# Nanobody mutations at the interface with a Herbidospora ATPase

Target, an ATPase from Herbidospora: MAFPDRIERTVHIGRPQEQVWAAITTAEGLGTWFGEAAEGEVKVGGTVELSWQSGDTARLRVERLDPQSVFAYSWHIYGLPESDPRRTYVEFTLTPDAEGTSLTVVETGFAQLDHDEHAKAFDGNTRGWKHELDELVAYVHG

Starting nanobody, numbered sequentially along the chain: DVQLQESGGGLVQAGGSLRLSCAASGSFDDFLTVGWWRQAPGKEREFVARIRVFEPPELADSVKGRFTISIDSAENTLALQMNRLKPEDTAVYYCFAFDFRDYWGQGTQVTVSS

Modelled complex:
Amino acid sequence: MAFPDRIERTVHIGRPQEQVWAAITTAEGLGTWFGEAAEGEVKVGGTVELSWQSGDTARLRVERLDPQSVFAYSWHIYGLPESDPRRTYVEFTLTPDAEGTSLTVVETGFAQLDHDEHAKAFDGNTRGWKHELDELVAYVHG
Amino acid sequence: DVQLQESGGGLVQAGGSLRLSCAASGSFDDFLTVGWWRQAPGKEREFVARIRVFEPPELADSVKGRFTISIDSAENTLALQMNRLKPEDTAVYYCFAFDFRDYWGQGTQVTVSS
């Protein structure tokens, strides 16, 4: 049986699309709700480095930036060596509604992994998105 | 919300051994990384040992061959076995876990006398 390639999670944020967009596309936002710090510029082809107090880092390569609509990046799969070329692709889509903004995150590329790698990465990132989207909602409501 | 609690610290003579344990409110097997860091007086917090997904245990060069890190899944504890301790190993030792959010314990003091 094939293992899932795709994580998808949607949250509703009771704030205007512009505020949600700023939270996910600025270093200030990314370094608050996602990482504990962020450096770099959010621009297509650019790199944003997230960091945590543990010394862990994540390097996001910005792939798509459609204002107030789509933000996407690729990154290394956590735990693999930095020389490993495998990446997953993360896409945020914002959809305005009468009471705020619907934000959907999709991460794809997990089918690249061997059985044991897949279970750890897929389940870990699924739990990670649950936590991070809760933090995003809290940050925006602030 | 994950709670981490260290135990096993104390005073020990150089050359001695200590075993630190960390208990968690969630399963250690569910994190992307678990590990131990330490902070000596007047120094930055530094890496000691970790277990990342997909990787064998990793030790800092300064403790390689003397320290061992392990997870006891049945007891749900993270352990750091510290052998041949040196005065420079004196520090507060922190348990940590990571799932794109850092979780830290309160720390346990290890003091190694000459």

All structures and effects described here are computed predictions, and none has been confirmed by experiment.

## CDR1 and CDR2 at the target's Tyr78 loop

The first variant changes binder Leu32 to Phe in CDR1 and Glu55 to Arg in CDR2. Its predicted affinity is compromised relative to the starting design, which remains the reference. There, Leu32 rests against target Tyr78, and Glu55 grazes target Leu80 and Pro81. The variant has no reliable modelled pose, so contacts cannot explain the loss.

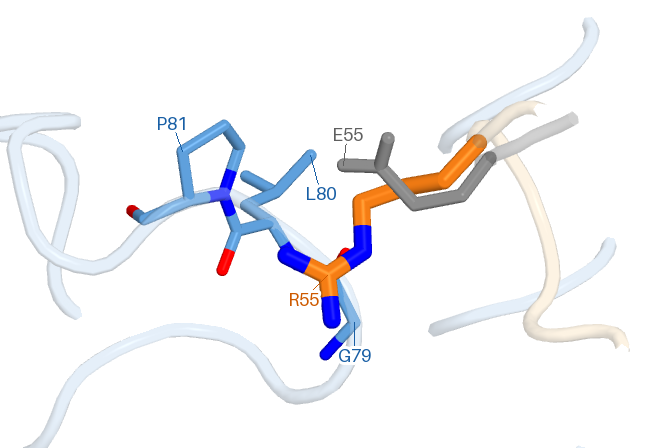
Binder Glu55 to Arg, overlaid on the earlier pose near target Gly79, Leu80 and Pro81, with the old side chain gray, the new one orange and target residues blue. Dashes in these pictures mark polar contacts in a single prediction; a bond that most other predictions lack is treated as absent in the text.

Mutating Thr33 to Val and Phe54 to Tyr makes the nanobody a poorer predicted binder than the reference. Thr33 hydrogen-bonds to target Tyr78, while Phe54 lies against target Leu80 and Glu117. Valine lacks the hydroxyl for that bond, but the variant cannot be placed with confidence, and either mutation could be responsible.

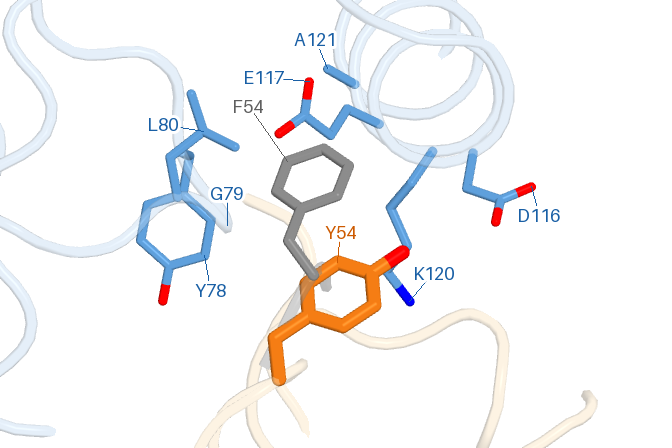
Binder Phe54 to Tyr, with target Leu80, Glu117 and Lys120.

With binder Glu55 to Gln alone, affinity is expected to increase. The glancing contact with target Leu80 and Pro81 gives way to a hydrogen bond with the backbone of target Gly79. Glutamine has glutamate's reach but can also donate a hydrogen bond, which plausibly suits this stretch of backbone. The variant becomes the reference.

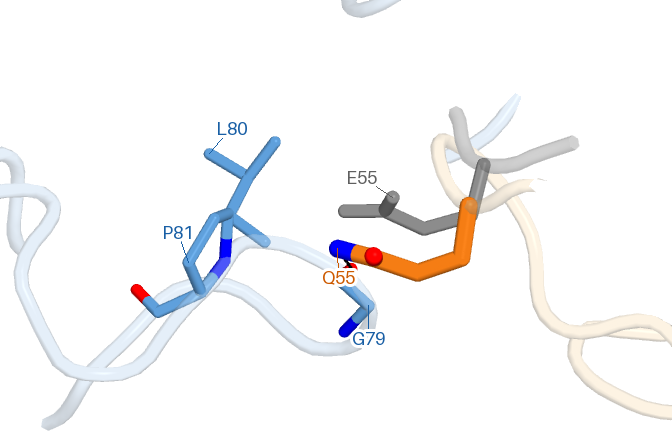
Binder Glu55 to Gln, with target Gly79, Leu80 and Pro81.

## The three CDRs across the target's strands and helices

As a result of binder Asp102 to Ser in CDR3, predicted affinity increases. The aspartate hydrogen-bonds to the backbone of target Gln53 but sits near the like charge of target Glu36. Serine only brushes target Glu36 and Trp52, so relief of repulsion probably outweighs the lost bond. Ser102 is carried forward.

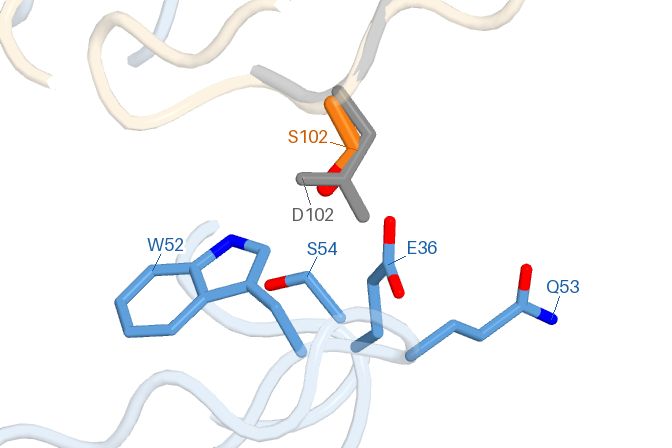
Binder Asp102 to Ser, with target Glu36, Trp52 and Gln53.

For binder Leu32 to Asn, modelled affinity is compromised. Leucine contacts target Tyr78 and Gly124. Asparagine keeps the Tyr78 contact, bonds to it through its own backbone and hydrogen-bonds to target Asp56, but leaves Gly124. Nearby, binder Asp30 loses its hold on target Arg127. The new polar contacts apparently do not repay these losses, and Leu32 stays.

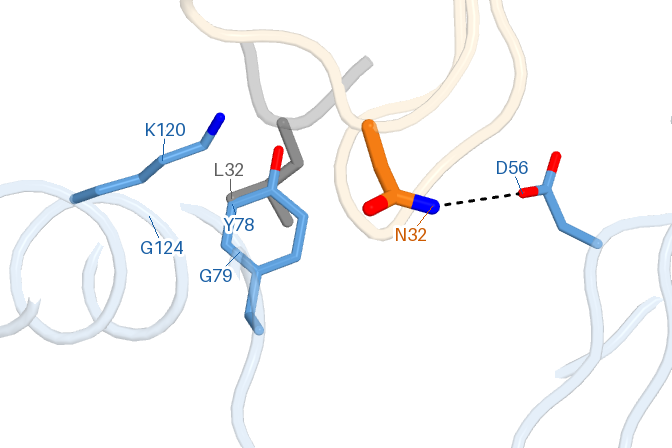
Binder Leu32 to Asn, with target Asp56, Tyr78 and Gly124.

Relative to the reference, Phe54 to Leu makes the nanobody a poorer predicted binder. The phenyl ring spans target Gly79, Leu80, Glu117, Lys120 and Ala121, whereas leucine misses Leu80 and Ala121. A smaller aliphatic group seems unable to bridge the target's loop and helix as fully, and the mutation is dropped.

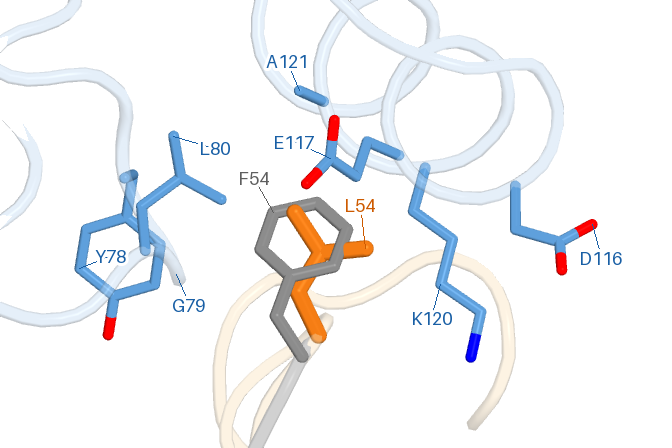
Binder Phe54 to Leu, with target Leu80, Glu117, Lys120 and Ala121.

With binder Asp29 to Ala and Phe100 to Glu, affinity is expected to decrease sharply. In the reference, the Asp29 backbone bonds to target Lys120, and Phe100 nestles among target Trp52, Trp75, Tyr78, Asn125 and Glu132. A carboxylate is a plausible mismatch for that aromatic, partly acidic site, although no dependable pose supports this. Neither mutation is kept.

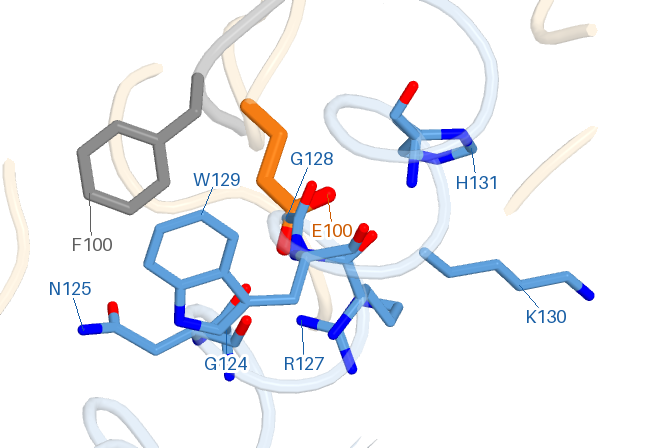
Binder Phe100 to Glu, overlaid on the earlier pose near target Asn125, Gly128 and His131.

As a result of binder Asp29 to Trp and Phe98 to Met, predicted affinity falls steeply, and the reference stands. Phe98 lies against target Trp52, Asp56 and Tyr78, where flexible methionine may be a poor substitute for a flat ring. Tryptophan also adds bulk beside the backbone bond to target Lys120. The variant's pose is uncertain, leaving the cause unresolved.

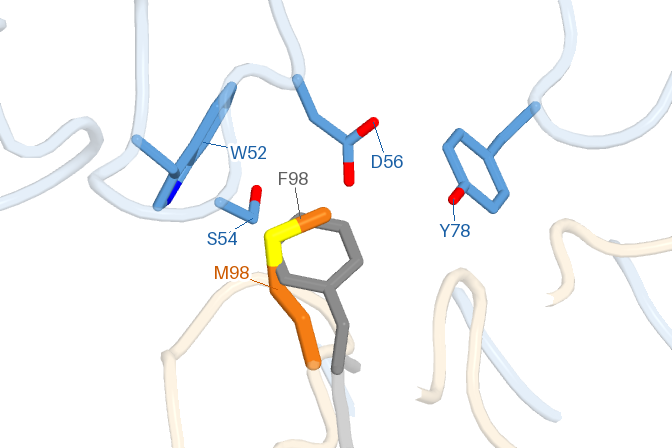
Binder Phe98 to Met, with target Trp52, Asp56 and Tyr78.

For binder Val53 to Ile combined with Phe54 to Leu, computed affinity is compromised. Isoleucine touches target Tyr78 and Lys120 just as valine does, while leucine again gives up target Leu80 and Ala121. Enlarging the neighbor does not appear to compensate for removing the ring, and the pair is discarded.

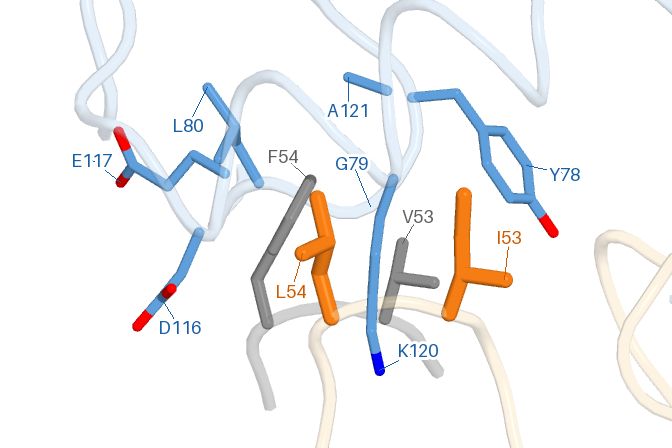
Binder Val53 to Ile and Phe54 to Leu, with target Tyr78, Leu80, Lys120 and Ala121.

Mutating Gln55 to Asn and Phe100 to Val makes the nanobody a much poorer predicted binder, so the reference is unchanged. Both side chains shorten: asparagine may fall short of the target Gly79 backbone, and valine may underfill the site at target Trp52 and Trp75. Without a trustworthy pose, both explanations remain tentative.

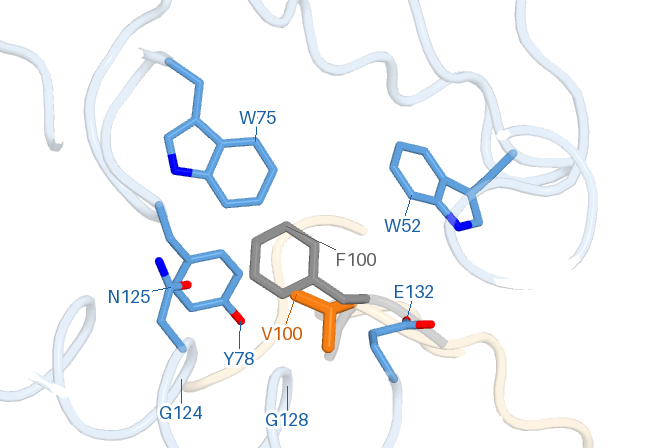
Binder Phe100 to Val, with target Trp52, Trp75 and Glu132.

## CDR1 and CDR3 around target Trp52, Asp56 and Gly124

With binder Leu32 to Phe and Asp99 to Leu, affinity is expected to increase sharply, and the variant becomes the reference. Phe32 presents a larger surface to the same target residues, Tyr78 and Gly124. Position 99 trades a hydrogen bond to target His131 for packing against target Gly124 and Arg127. Binder Asp30 also gains a salt bridge to target Arg127, and Thr33 a hydrogen bond to target Asp56.

Glycine leaves the helix surface open, so covering it with nonpolar groups may explain the gain. Phe32 also appears in the unfavorable first variant, however, and neither mutation can be credited alone.

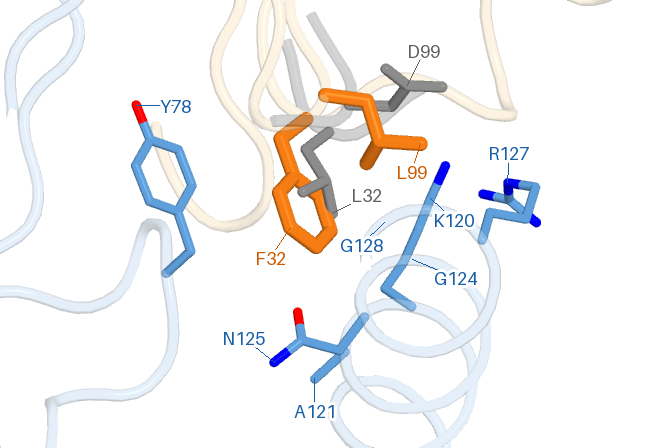
Binder Leu32 to Phe and Asp99 to Leu, with target Tyr78, Gly124 and Arg127.

As a result of binder Thr33 to Tyr and Phe98 to Trp, predicted affinity decreases. Position 33 exchanges its hydrogen bond to target Asp56 for contact with target Ser54. Trp98 keeps the old ring's partners and also reaches Ser54, but binder Phe100 loses contact with target Tyr78. The added bulk may disturb neighboring packing, and neither mutation is retained.

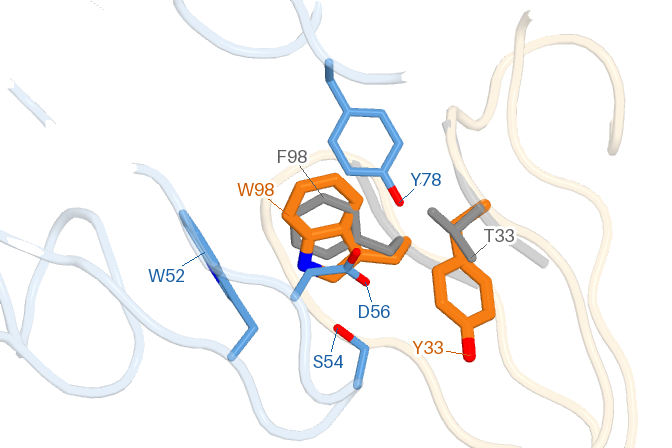
Binder Thr33 to Tyr and Phe98 to Trp, with target Trp52, Ser54, Asp56 and Tyr78.

For binder Phe32 to Leu together with Phe98 to Tyr, modelled affinity is severely compromised. Leu32 touches target Tyr78 but not Gly124. Tyr98 retains target Trp52 and Tyr78 but loses Asp56, as does binder Thr33. Looser contact with both helix and strand may account for the drop. The reference stands.

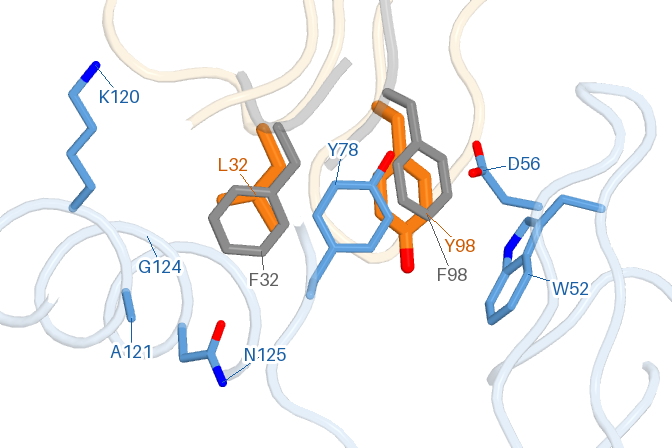
Binder Phe32 to Leu and Phe98 to Tyr, with target Trp52, Asp56, Tyr78 and Gly124.

Relative to the reference, Ser102 to Tyr makes the nanobody a far poorer predicted binder. Serine at this stage hydrogen-bonds to target Glu36. Tyrosine instead lies against target Trp52 and Ser54 and bonds to Ser54 and Asp56. Meanwhile, binder Thr33 and Phe98 lose target Asp56, and binder Phe96 loses target Ser54. The large ring seems to displace its neighbors, and Ser102 stays.

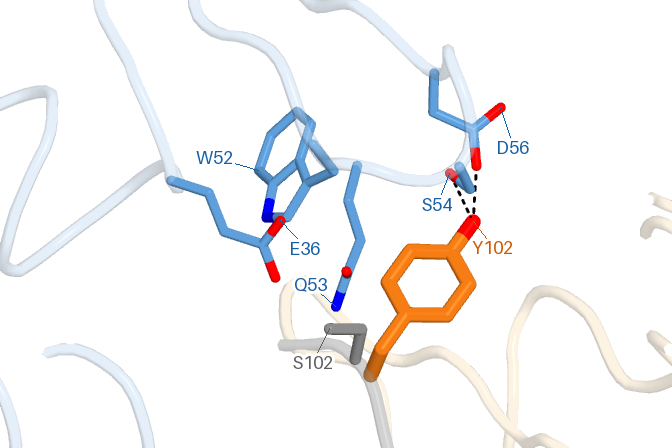
Binder Ser102 to Tyr, with target Glu36, Trp52, Ser54 and Asp56.

With binder Phe32 to Tyr and Thr33 to Ser, affinity is expected to increase. Tyr32 preserves the packing against target Tyr78 and Gly124 and adds hydrogen bonds to the target Ala121 backbone and to both backbone and side chain of target Asn125. Ser33 still bonds to target Asp56, whose salt bridge passes from binder Arg52 to Arg50, while binder Asp30 loses its salt bridge to target Arg127. The tyrosine hydroxyl is a plausible contributor, though its effect is not isolated. Both mutations enter the reference.

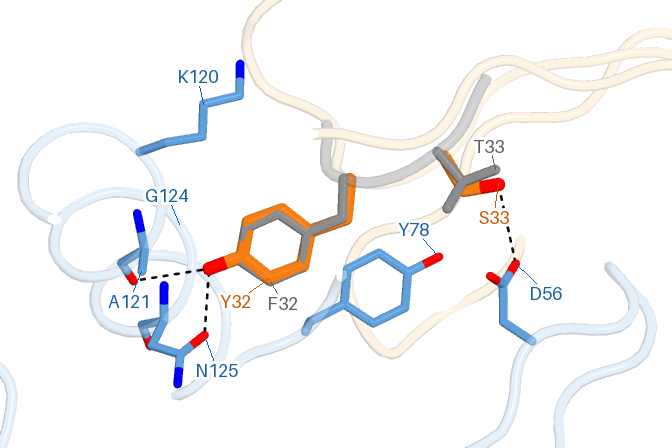
Binder Phe32 to Tyr and Thr33 to Ser, with target Asp56, Tyr78, Ala121 and Asn125.

As a result of binder Phe100 to Ser, predicted affinity decreases greatly. The backbone hydrogen bond to target Trp52 survives, and serine touches target Gly128 and Glu132, but packing against target Trp52 and Trp75 disappears. This single mutation suggests that the ring's contact with the tryptophans is a major contribution. Phe100 is retained.

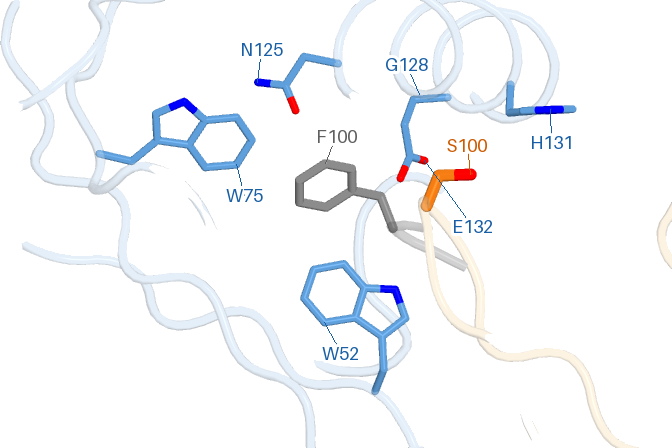
Binder Phe100 to Ser, with target Trp52, Trp75, Gly128 and Glu132.

For binder Tyr32 to Trp and Phe98 to Asp, computed affinity is severely compromised. Trp32 contacts target Trp52 and Tyr78 and still bonds to target Asn125, but loses target Gly124 and the bonds to the helix backbone. Asp98 gives up aromatic packing for a hydrogen bond to target Ser54 and brings a like charge near target Asp56. Both changes may contribute, and neither is kept.

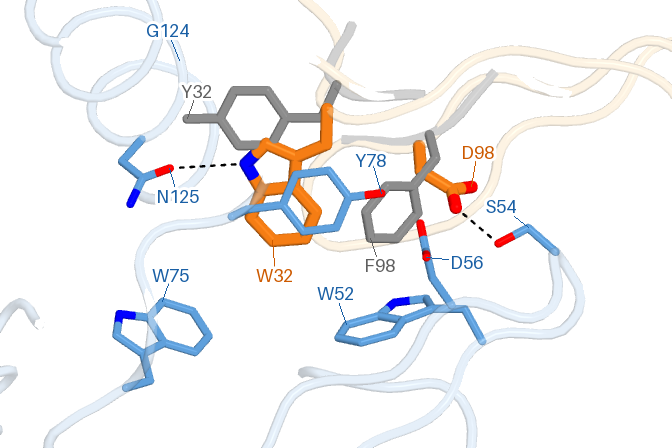
Binder Tyr32 to Trp and Phe98 to Asp, with target Trp52, Asp56, Tyr78 and Asn125.

## The whole interface

The best design overall carries Leu32 to Tyr, Thr33 to Ser, Glu55 to Gln, Asp99 to Leu and Asp102 to Ser. It is predicted to bind far better than the starting nanobody, and its interface is modelled with confidence.

Final nanobody: DVQLQESGGGLVQAGGSLRLSCAASGSFDDFYSVGWWRQAPGKEREFVARIRVFQPPELADSVKGRFTISIDSAENTLALQMNRLKPEDTAVYYCFAFLFRSYWGQGTQVTVSS

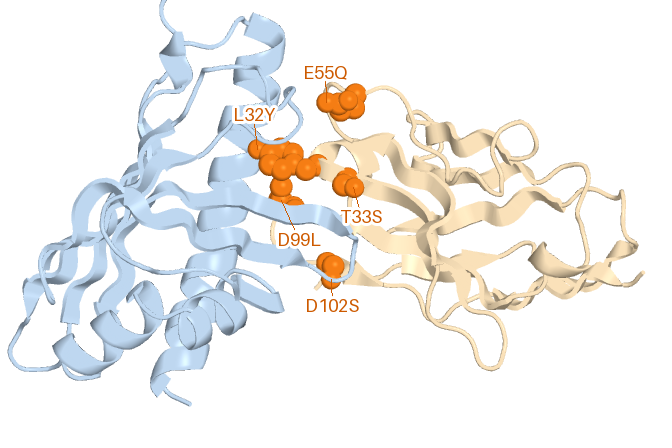
The final complex, with the target pale blue, the binder pale orange and side chains that differ from the start as orange spheres.

The predictions favor a binder that meets target Trp52, Trp75 and Tyr78 with phenylalanines at positions 98 and 100, and spans target Leu80 and the adjacent helix with Phe54. Around target Gly124, they favor Tyr32, which combines packing with hydrogen bonding, alongside a nonpolar Leu99. The preferred polar residues are neutral: Gln55 for the target Gly79 backbone, and small hydroxyl side chains at binder positions 33 and 102 for target Asp56 and Glu36, respectively.

They disfavor removing the ring at binder position 54 or 100 and placing a bulky or acidic side chain at 102. Replacing Phe98 or enlarging position 33 also looks unfavorable, although that evidence comes only from paired mutations. Added hydrogen bonds appear most useful when the existing nonpolar packing is largely preserved.